# Tuning a nanobody against a metallo-beta-lactamase domain protein

The target is a protein containing a metallo-beta-lactamase domain, and the binder is a 113-residue nanobody.

Target sequence: MRLTQEGQLLQLTWLPRLFPVNCYLVEEKEGLTLIDAAMSFSVQGILDTAAKLNKPINRIILTHAHGDHVGALDELKQRLPSAQVYISERDAALLRGDRSLREGEPQTPIKGSVPTKITTVPDILLQEGDAVGSLTAIATPGHTPGSMSFLDERTGALIAGDALQTFRRTAVAGTVVPFFPFPAMATWNKASALESAVKLLKLSPKVLAVGHGNLLHAPIEHMKYAVEQAEQLQKKAGN

Starting nanobody: QVQLQESGGGLVQPGGSLRLSCAASGTTFGDFFVGWYRQAPGKERELVASIVFGGLKYYAESVEGRFTISRDNVKNTLYLQMNSLKPEDTAMYYCRDEEIESWGQGTQVTVSS

A model of the two together, with the target as the first chain:
């Protein structure tokens, strides 16, 4: 496990050279907000890091319901029974193992590792604009139908889950990156992902924090390039 | 019912070798993330070795160069070859596929000093 700190934001990374999987601790006045729960083996690393920060984990926020973002969820909830669990209403269905599509959304198949044995029931279902401590929830569908991003209003740090990735290069969800194609292969709808990336770019974030890859400082030019590449590739594919 | 069954553990002298096996029944091993984990008495379970995306291999620093993970998709079996064993390798060893989301009973490895 690798630790990278940017002010009140702490990135926890497993497998940093091969398949970086991130979760985040956001330091609040009275406690910590955990964003994503990484892998089943991530429990102890998360708890040890919280102990070093000497604050309780009061909140667990899930950006989306893929297996590499919820792997430690059930055990963390057992060890932290008072921690409130947040996910979007739409991805709460995926968290229960329901891969069915809804009316009014793109009908492309949901992809990636959707959990089948998660028993934790979310305490709060997020909507666009909801406040969670210092964070503002932003709907960013594409990688999954209910993917959410979070802007820390104190710092301009954007925690985007898998709306983008930064391993090997910065890319929008659904854009294949040579030598790390896996987030693209797990993306539900490329057109929705591109719209969500444009939405995030307009927020002018000061830091970009993603589910796979390093933190980016002053990320705007990297995000612009990622958006332009996704636009170009989707036009050529007719998607 | 999906079941994982570990085997091949035992008592071995320092510097010895063991080969662990893990058979899956009721499903097949996926390509996302399969791995071997170990738990020593009074310690948390830790990742020892993994195969990611059907081919990329990862090893914990404490076992790199001594352990080799492999899989046989025909036999639906995951393997861990453990060479140059040390007393600190003494643990209960488990296999897991992160998409199957269950644990087996484990197999005990004991390295007598």
């Amino acid at each position: 496990m690798r630790l990278t700190q940017e002010g009140q934001l702490l990135q926890l990374t497993w497998l940093p050279r091969l398949f970086p999987v991130n979760c985040y601790l956001v330091e609040e006045k009275e406690g910590l907000t955990l964003i994503d729960a990484a892998m089943s083996f991530s429990v102890q690393g998360i708890l040890d890091t919280a102990a070093k920060l000497n604050k309780p984990i009061n909140r667990i926020i899930l950006t989306h319901a893929h297996g590499d973002h919820v792997g430690a969820l059930d055990e963390l909830k057992q060890r932290l029974p008072s921690a409130q669990v947040y996910i979007s209403e739409r991805d709460a269905a995926l968290l229960r193992g329901d891969r069915s599509l809804r009316e009014g959304e793109p009908q492309t198949p949901i992809k990636g590792s959707v959990p089948t044995k998660i028993t934790t029931v979310p305490d709060i279902l997020l909507q666009e604009g909801d406040a969670v401590g210092s964070l503002t929830a932003i709907a960013t569908p594409g990688h999954t139908p209910g993917s959410m991003s979070f802007l820390d209003e104190r710092t301009g740090a954007l925690i985007a889950g898998d709306a983008l990735q930064t391993f090997r290069r910065t890319a929008v969800a659904g854009t294949v990156v040579p030598f790390f194609p896996f987030p693209a292969m797990a993306t539900w709808n490329k057109a929705s992902a591109l719209e969500s990336a444009v939405k995030l770019l307009k927020l002018s974030p000061k830091v970009l924090a993603v589910g796979h890859g390093n933190l980016l400082h002053a990320p705007i030019e990297h995000m612009k390039y990622a958006v332009e590449q996704a636009e170009q590739l989707q036009k050529k594919a007719g998607n | 019912q999906v079941q994982l069954q570990e085997s091949g553990g035992g008592l071995v002298q320092p510097g010895g070798s063991l080969r662990l096996s893990c058979a899956a029944s009721g499903t097949t091993f996926g390509d996302f993330f399969v791995g071997w984990y170990r738990q020593a008495p009074g310690k948390e379970r830790e990742l020892v070795a993994s195969i990611v995306f059907g081919g990329l291999k990862y090893y914990a620093e404490s076992v790199e160069g001594r352990f080799t993970i492999s899989r046989d998709n025909v036999k639906n079996t995951l393997y861990l070859q453990m060479n140059s064993l040390k007393p600190e390798d003494t643990a209960m060893y488990y296999c897991r596929d992160e998409e199957i989301e269950s644990w087996g009973q484990g197999t005990q490895v004991t390295v007598s000093s």

The target's site combines a hydrophobic patch (L15, L18, F19, M39, F41, F182) with polar residues such as S40, D68, S113 and K117. Numbering runs sequentially along each chain and follows no antibody scheme.

All structures and binding outcomes here are computational estimates, and none has been measured. Each mutant is built on, and compared with, the best design so far, called the template.

## E101R

Binder E101, in CDR3, hydrogen-bonds to the target's T116 and K117 backbone and rests against K117. With E101R, predicted affinity improves over the starting design, and this mutant becomes the template.

Arginine keeps the K117 contact but hydrogen-bonds to the target's G71 backbone instead. Its length and hydrogen-bond donors probably suit that backbone, though neighboring contacts shift too: binder F32 trades target F19 for G67, and binder E99 now hydrogen-bonds to S113.

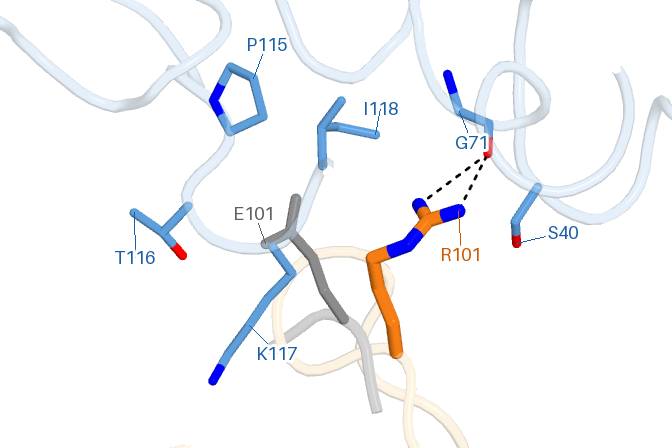
E101R near target G71, T116 and K117, with the old side chain gray, the new one orange and target residues blue. Here and below, any dashes link polar atoms that lie close in one sampled model; the text goes by what most predictions agree on, which may be fewer bonds.

## F33L

Binder F33, in CDR1, lies against target L15, M39 and F41. The F33L mutant is predicted to bind far less strongly than the template.

No reliable bound arrangement emerges. Leucine is hydrophobic but smaller, and may not replace a flat ring against this patch.

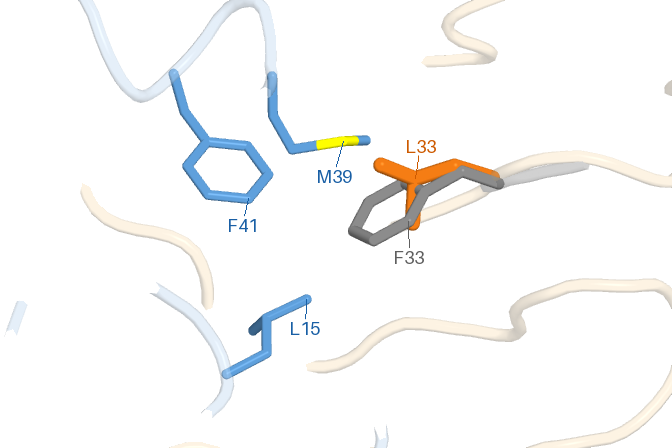
F33L overlaid on the template's pose, beside target L15, M39 and F41.

## F32N

Its neighbor F32 touches target M39, G67, D68 and S113. Once F32N is introduced, the modelled interaction weakens sharply.

The model cannot place this mutant with confidence. A small polar amide probably loses the broad packing that the ring supplies.

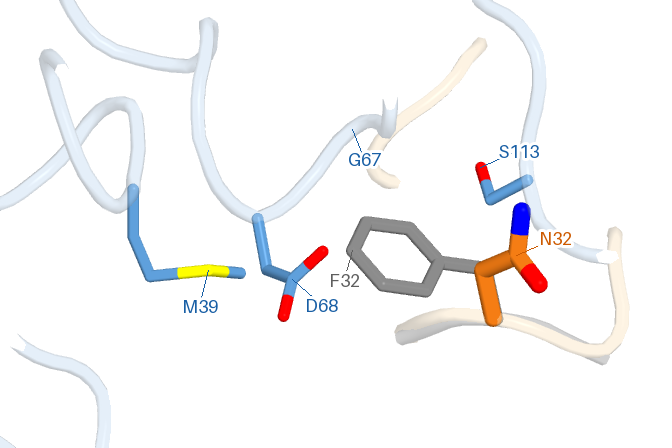
F32N overlaid on the template's pose, with target M39, G67, D68 and S113.

## F53I and E99G

Binder F53, in CDR2, contacts target F19 and F182, while E99, in CDR3, hydrogen-bonds to S113. Should the binder carry both F53I and E99G, its affinity is expected to fall steeply.

There is no trustworthy pose to inspect. Lost aromatic packing or a more flexible CDR3 could be responsible, but the pair does not separate these possibilities.

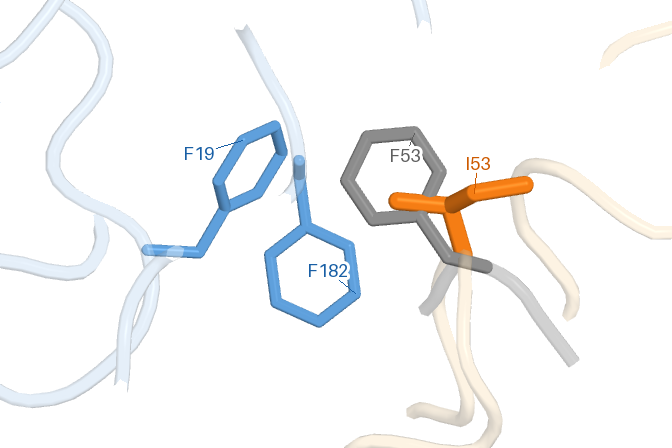
F53I overlaid on the template's pose, beside target F19 and F182.

## F32Y

This substitution adds a hydroxyl to the ring that meets target M39, G67, D68 and S113. Predicted affinity is greatly diminished relative to the template.

The binder's placement becomes uncertain. Since tyrosine keeps the ring, aromaticity alone seems insufficient; the hydroxyl may be crowded, or buried without a partner.

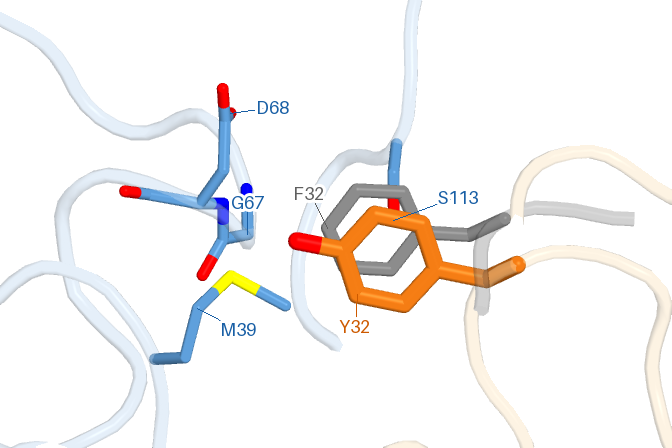
F32Y with target M39, G67, D68 and S113.

## I100D

Binder I100, in CDR3, only grazes target K117. The I100D mutant appears, in the model, to bind more strongly and becomes the template.

Aspartate also makes little contact with K117, so packing does not explain the gain. Attraction between the carboxylate and the nearby lysine is plausible.

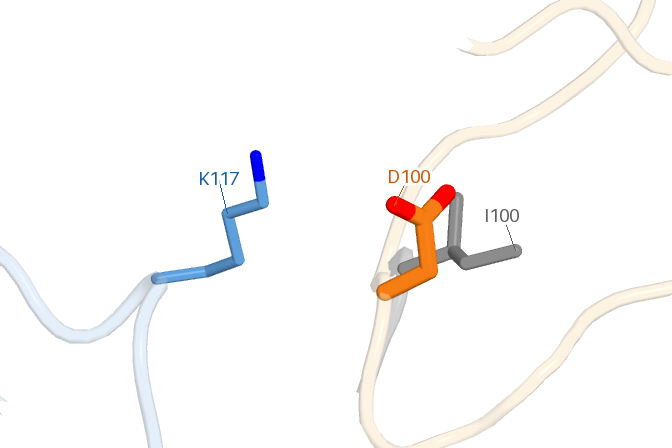
I100D beside target K117.

## F33Y

In the current template, binder F33 rests on target M39 and F41. With F33Y in place, the computed interaction becomes much weaker.

No dependable pose is found. Taken with F33L, this suggests that the patch needs both phenylalanine's shape and its nonpolar edge.

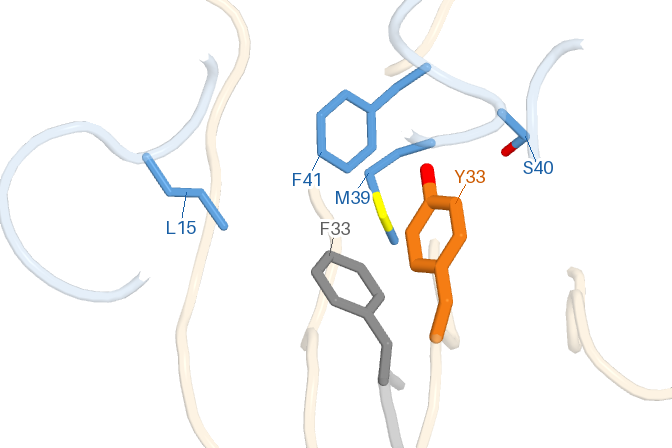
F33Y with target L15, M39, S40 and F41.

## E98D

Binder E98, in CDR3, contacts target M39 and S40, hydrogen-bonding to both the side chain and backbone of S40. If it is shortened by E98D, affinity is predicted to drop a long way.

The mutant has no convincing bound position. Aspartate keeps the charge but is one methylene shorter, so it may fail to reach S40.

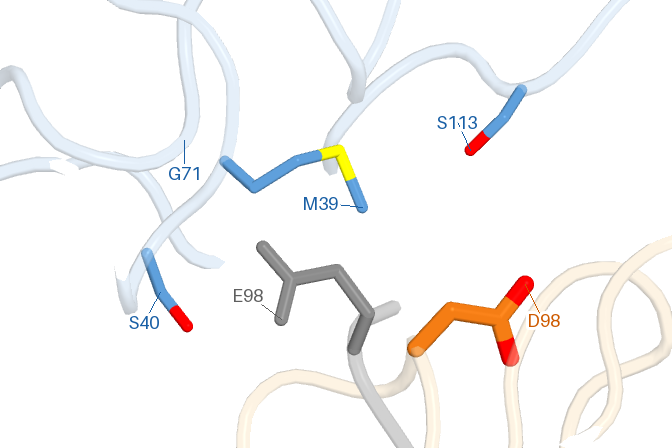
E98D overlaid on the template's pose, with target M39, S40, G71 and S113.

## E99H

Binder E99 hydrogen-bonds to target S113. With E99H, predicted affinity is roughly retained, and the template stays unchanged.

Histidine contacts target P115 and T116 instead, hydrogen-bonding to T116. One set of contacts apparently compensates for the other, suggesting that this position needs no negative charge.

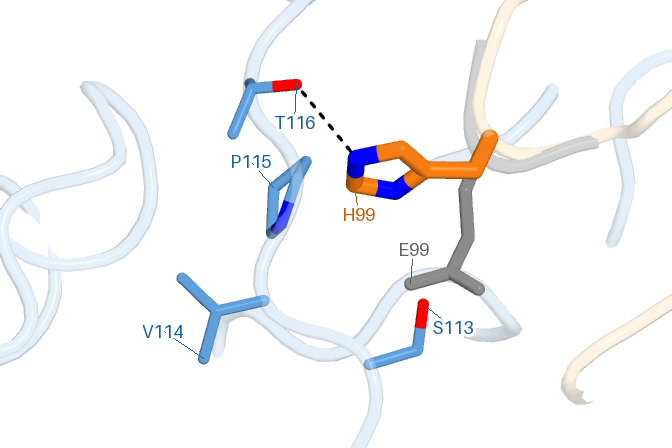
E99H beside target S113, V114, P115 and T116.

## E98R and E99Q

These substitutions replace the binder glutamates that hydrogen-bond to target S40 and S113, respectively. The double mutant is expected to bind far more weakly than the template.

Its pose is unresolved. E98R is the likelier cause, given the sensitivity to E98D and the tolerance of E99H, but neither substitution is tested alone.

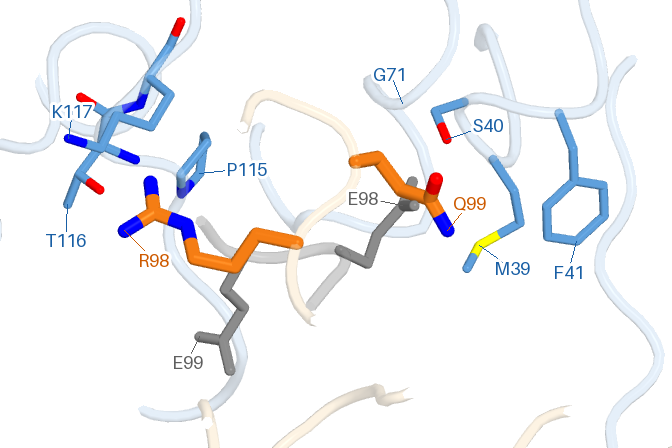
E98R and E99Q overlaid on the template's pose, with target M39, S40, F41, G71, P115, T116 and K117.

## D100S

Binder D100 sits at the fringe of the interface, just brushing target K117. Once D100S is introduced, the predicted interaction weakens greatly.

No confident placement results. Losing the charge near K117 may contribute, but uncharged isoleucine supported a pose earlier, so the contacts leave the size of this drop unexplained.

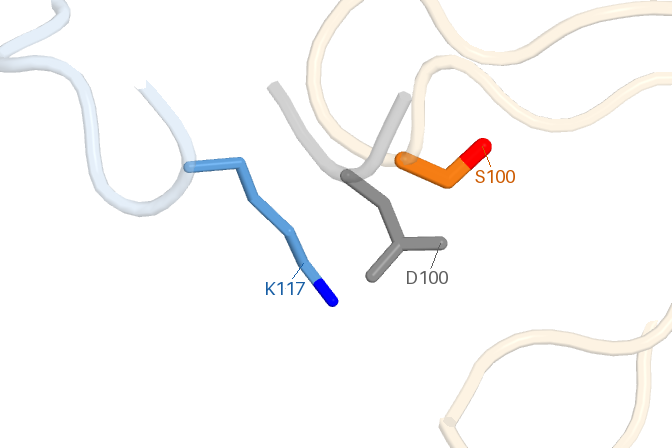
D100S beside target K117.

## E99L

Here a hydrophobic side chain replaces the binder glutamate that hydrogen-bonds to target S113. With E99L, affinity is expected to rise, and this mutant becomes the template.

Leucine packs against S113 without the hydrogen bond. As histidine also does without it, that bond seems dispensable, and leucine may cover this loop at a lower cost in shedding water than either polar residue.

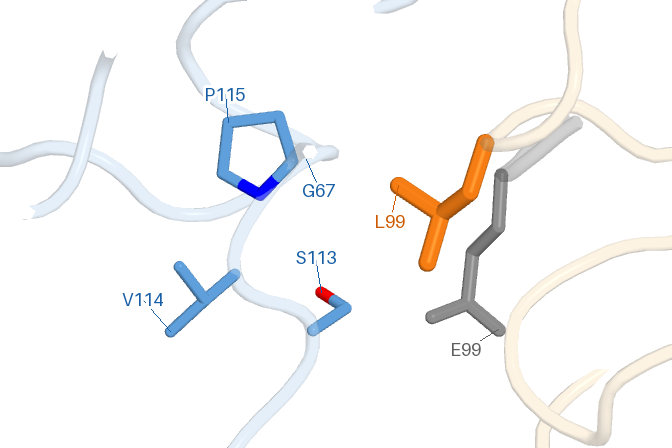
E99L with target G67, S113, V114 and P115.

## F53Y and Y58Q

In CDR2, binder F53 lies against target F19 and F182, and Y58 against L15. Predicted affinity improves with F53Y and Y58Q together, making this the new template.

Y53 keeps both aromatic partners, while Q58 contacts target L18 and F19 and hydrogen-bonds to the F19 backbone. Elsewhere, binder F33 regains L15, binder L56 meets F182, and binder E64 forms a salt bridge with R17. The broader interface probably helps, but neither substitution can be credited alone.

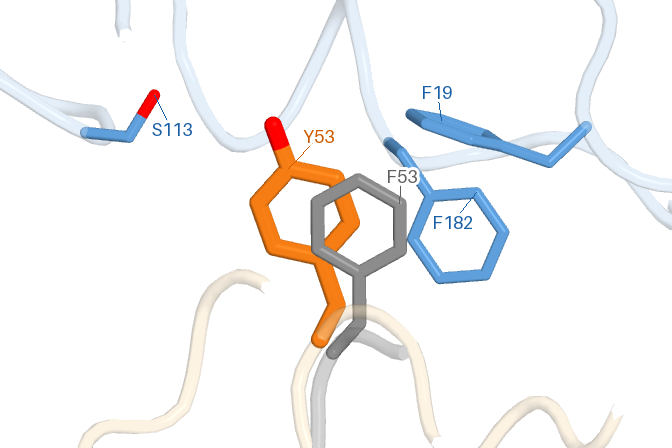
F53Y with target F19, S113 and F182.

## F32L

Binder F32 still touches target M39, G67, D68 and S113. In the model, the F32L mutant binds much less strongly than the template.

Leucine reaches the same four residues, so their identity does not explain the loss. Binder Y53 gains a hydrogen bond to D68 and Q58 gains contact with L15, but Q58 loses its F19 hydrogen bond and L56 leaves L18. Leucine may fill the space less well, letting the binder shift.

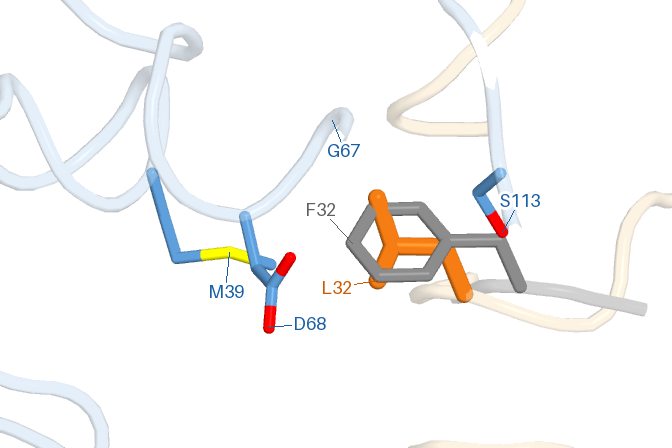
F32L with target M39, G67, D68 and S113.

## The resulting design

The best design carries F53Y, Y58Q, E99L, I100D and E101R. Its predicted binding is far better than the starting nanobody's, and its interface is modelled with confidence. In it, binder D100 forms a salt bridge with target K117.

Final nanobody: QVQLQESGGGLVQPGGSLRLSCAASGTTFGDFFVGWYRQAPGKERELVASIVYGGLKQYAESVEGRFTISRDNVKNTLYLQMNSLKPEDTAMYYCRDELDRSWGQGTQVTVSS

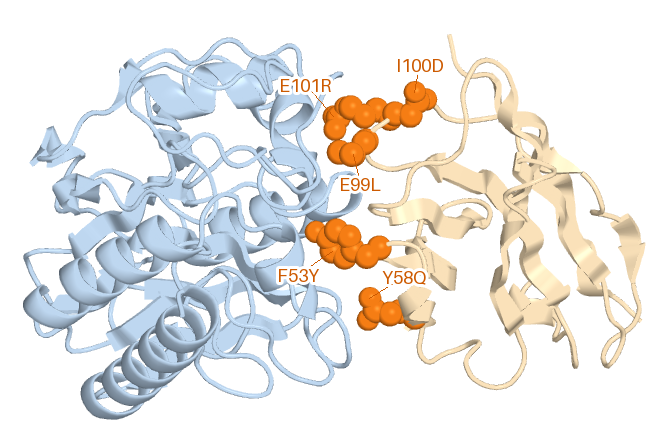
The whole final complex, with the target pale blue, the binder pale orange and side chains that differ from the start as orange spheres.

## What this target wants

The predictions favor phenylalanine at binder positions 32 and 33, flanking target M39, and glutamate at 98 to reach S40. In CDR2, they favor the pairing of Y53, against target F19 and F182, with Q58 at the F19 backbone. In CDR3, they prefer leucine at 99 against S113, aspartate at 100 near K117, and arginine at 101 reaching the G71 backbone. Binder Y37 and L47 also contact F41, and R96 hydrogen-bonds to S40, though these go untested.

The predictions argue against shrinking or hydroxylating either CDR1 ring, shortening E98, or placing serine at 100. At positions 32, 33 and 98, even conservative substitutions are predicted to be costly, whereas position 99 accepts quite different side chains.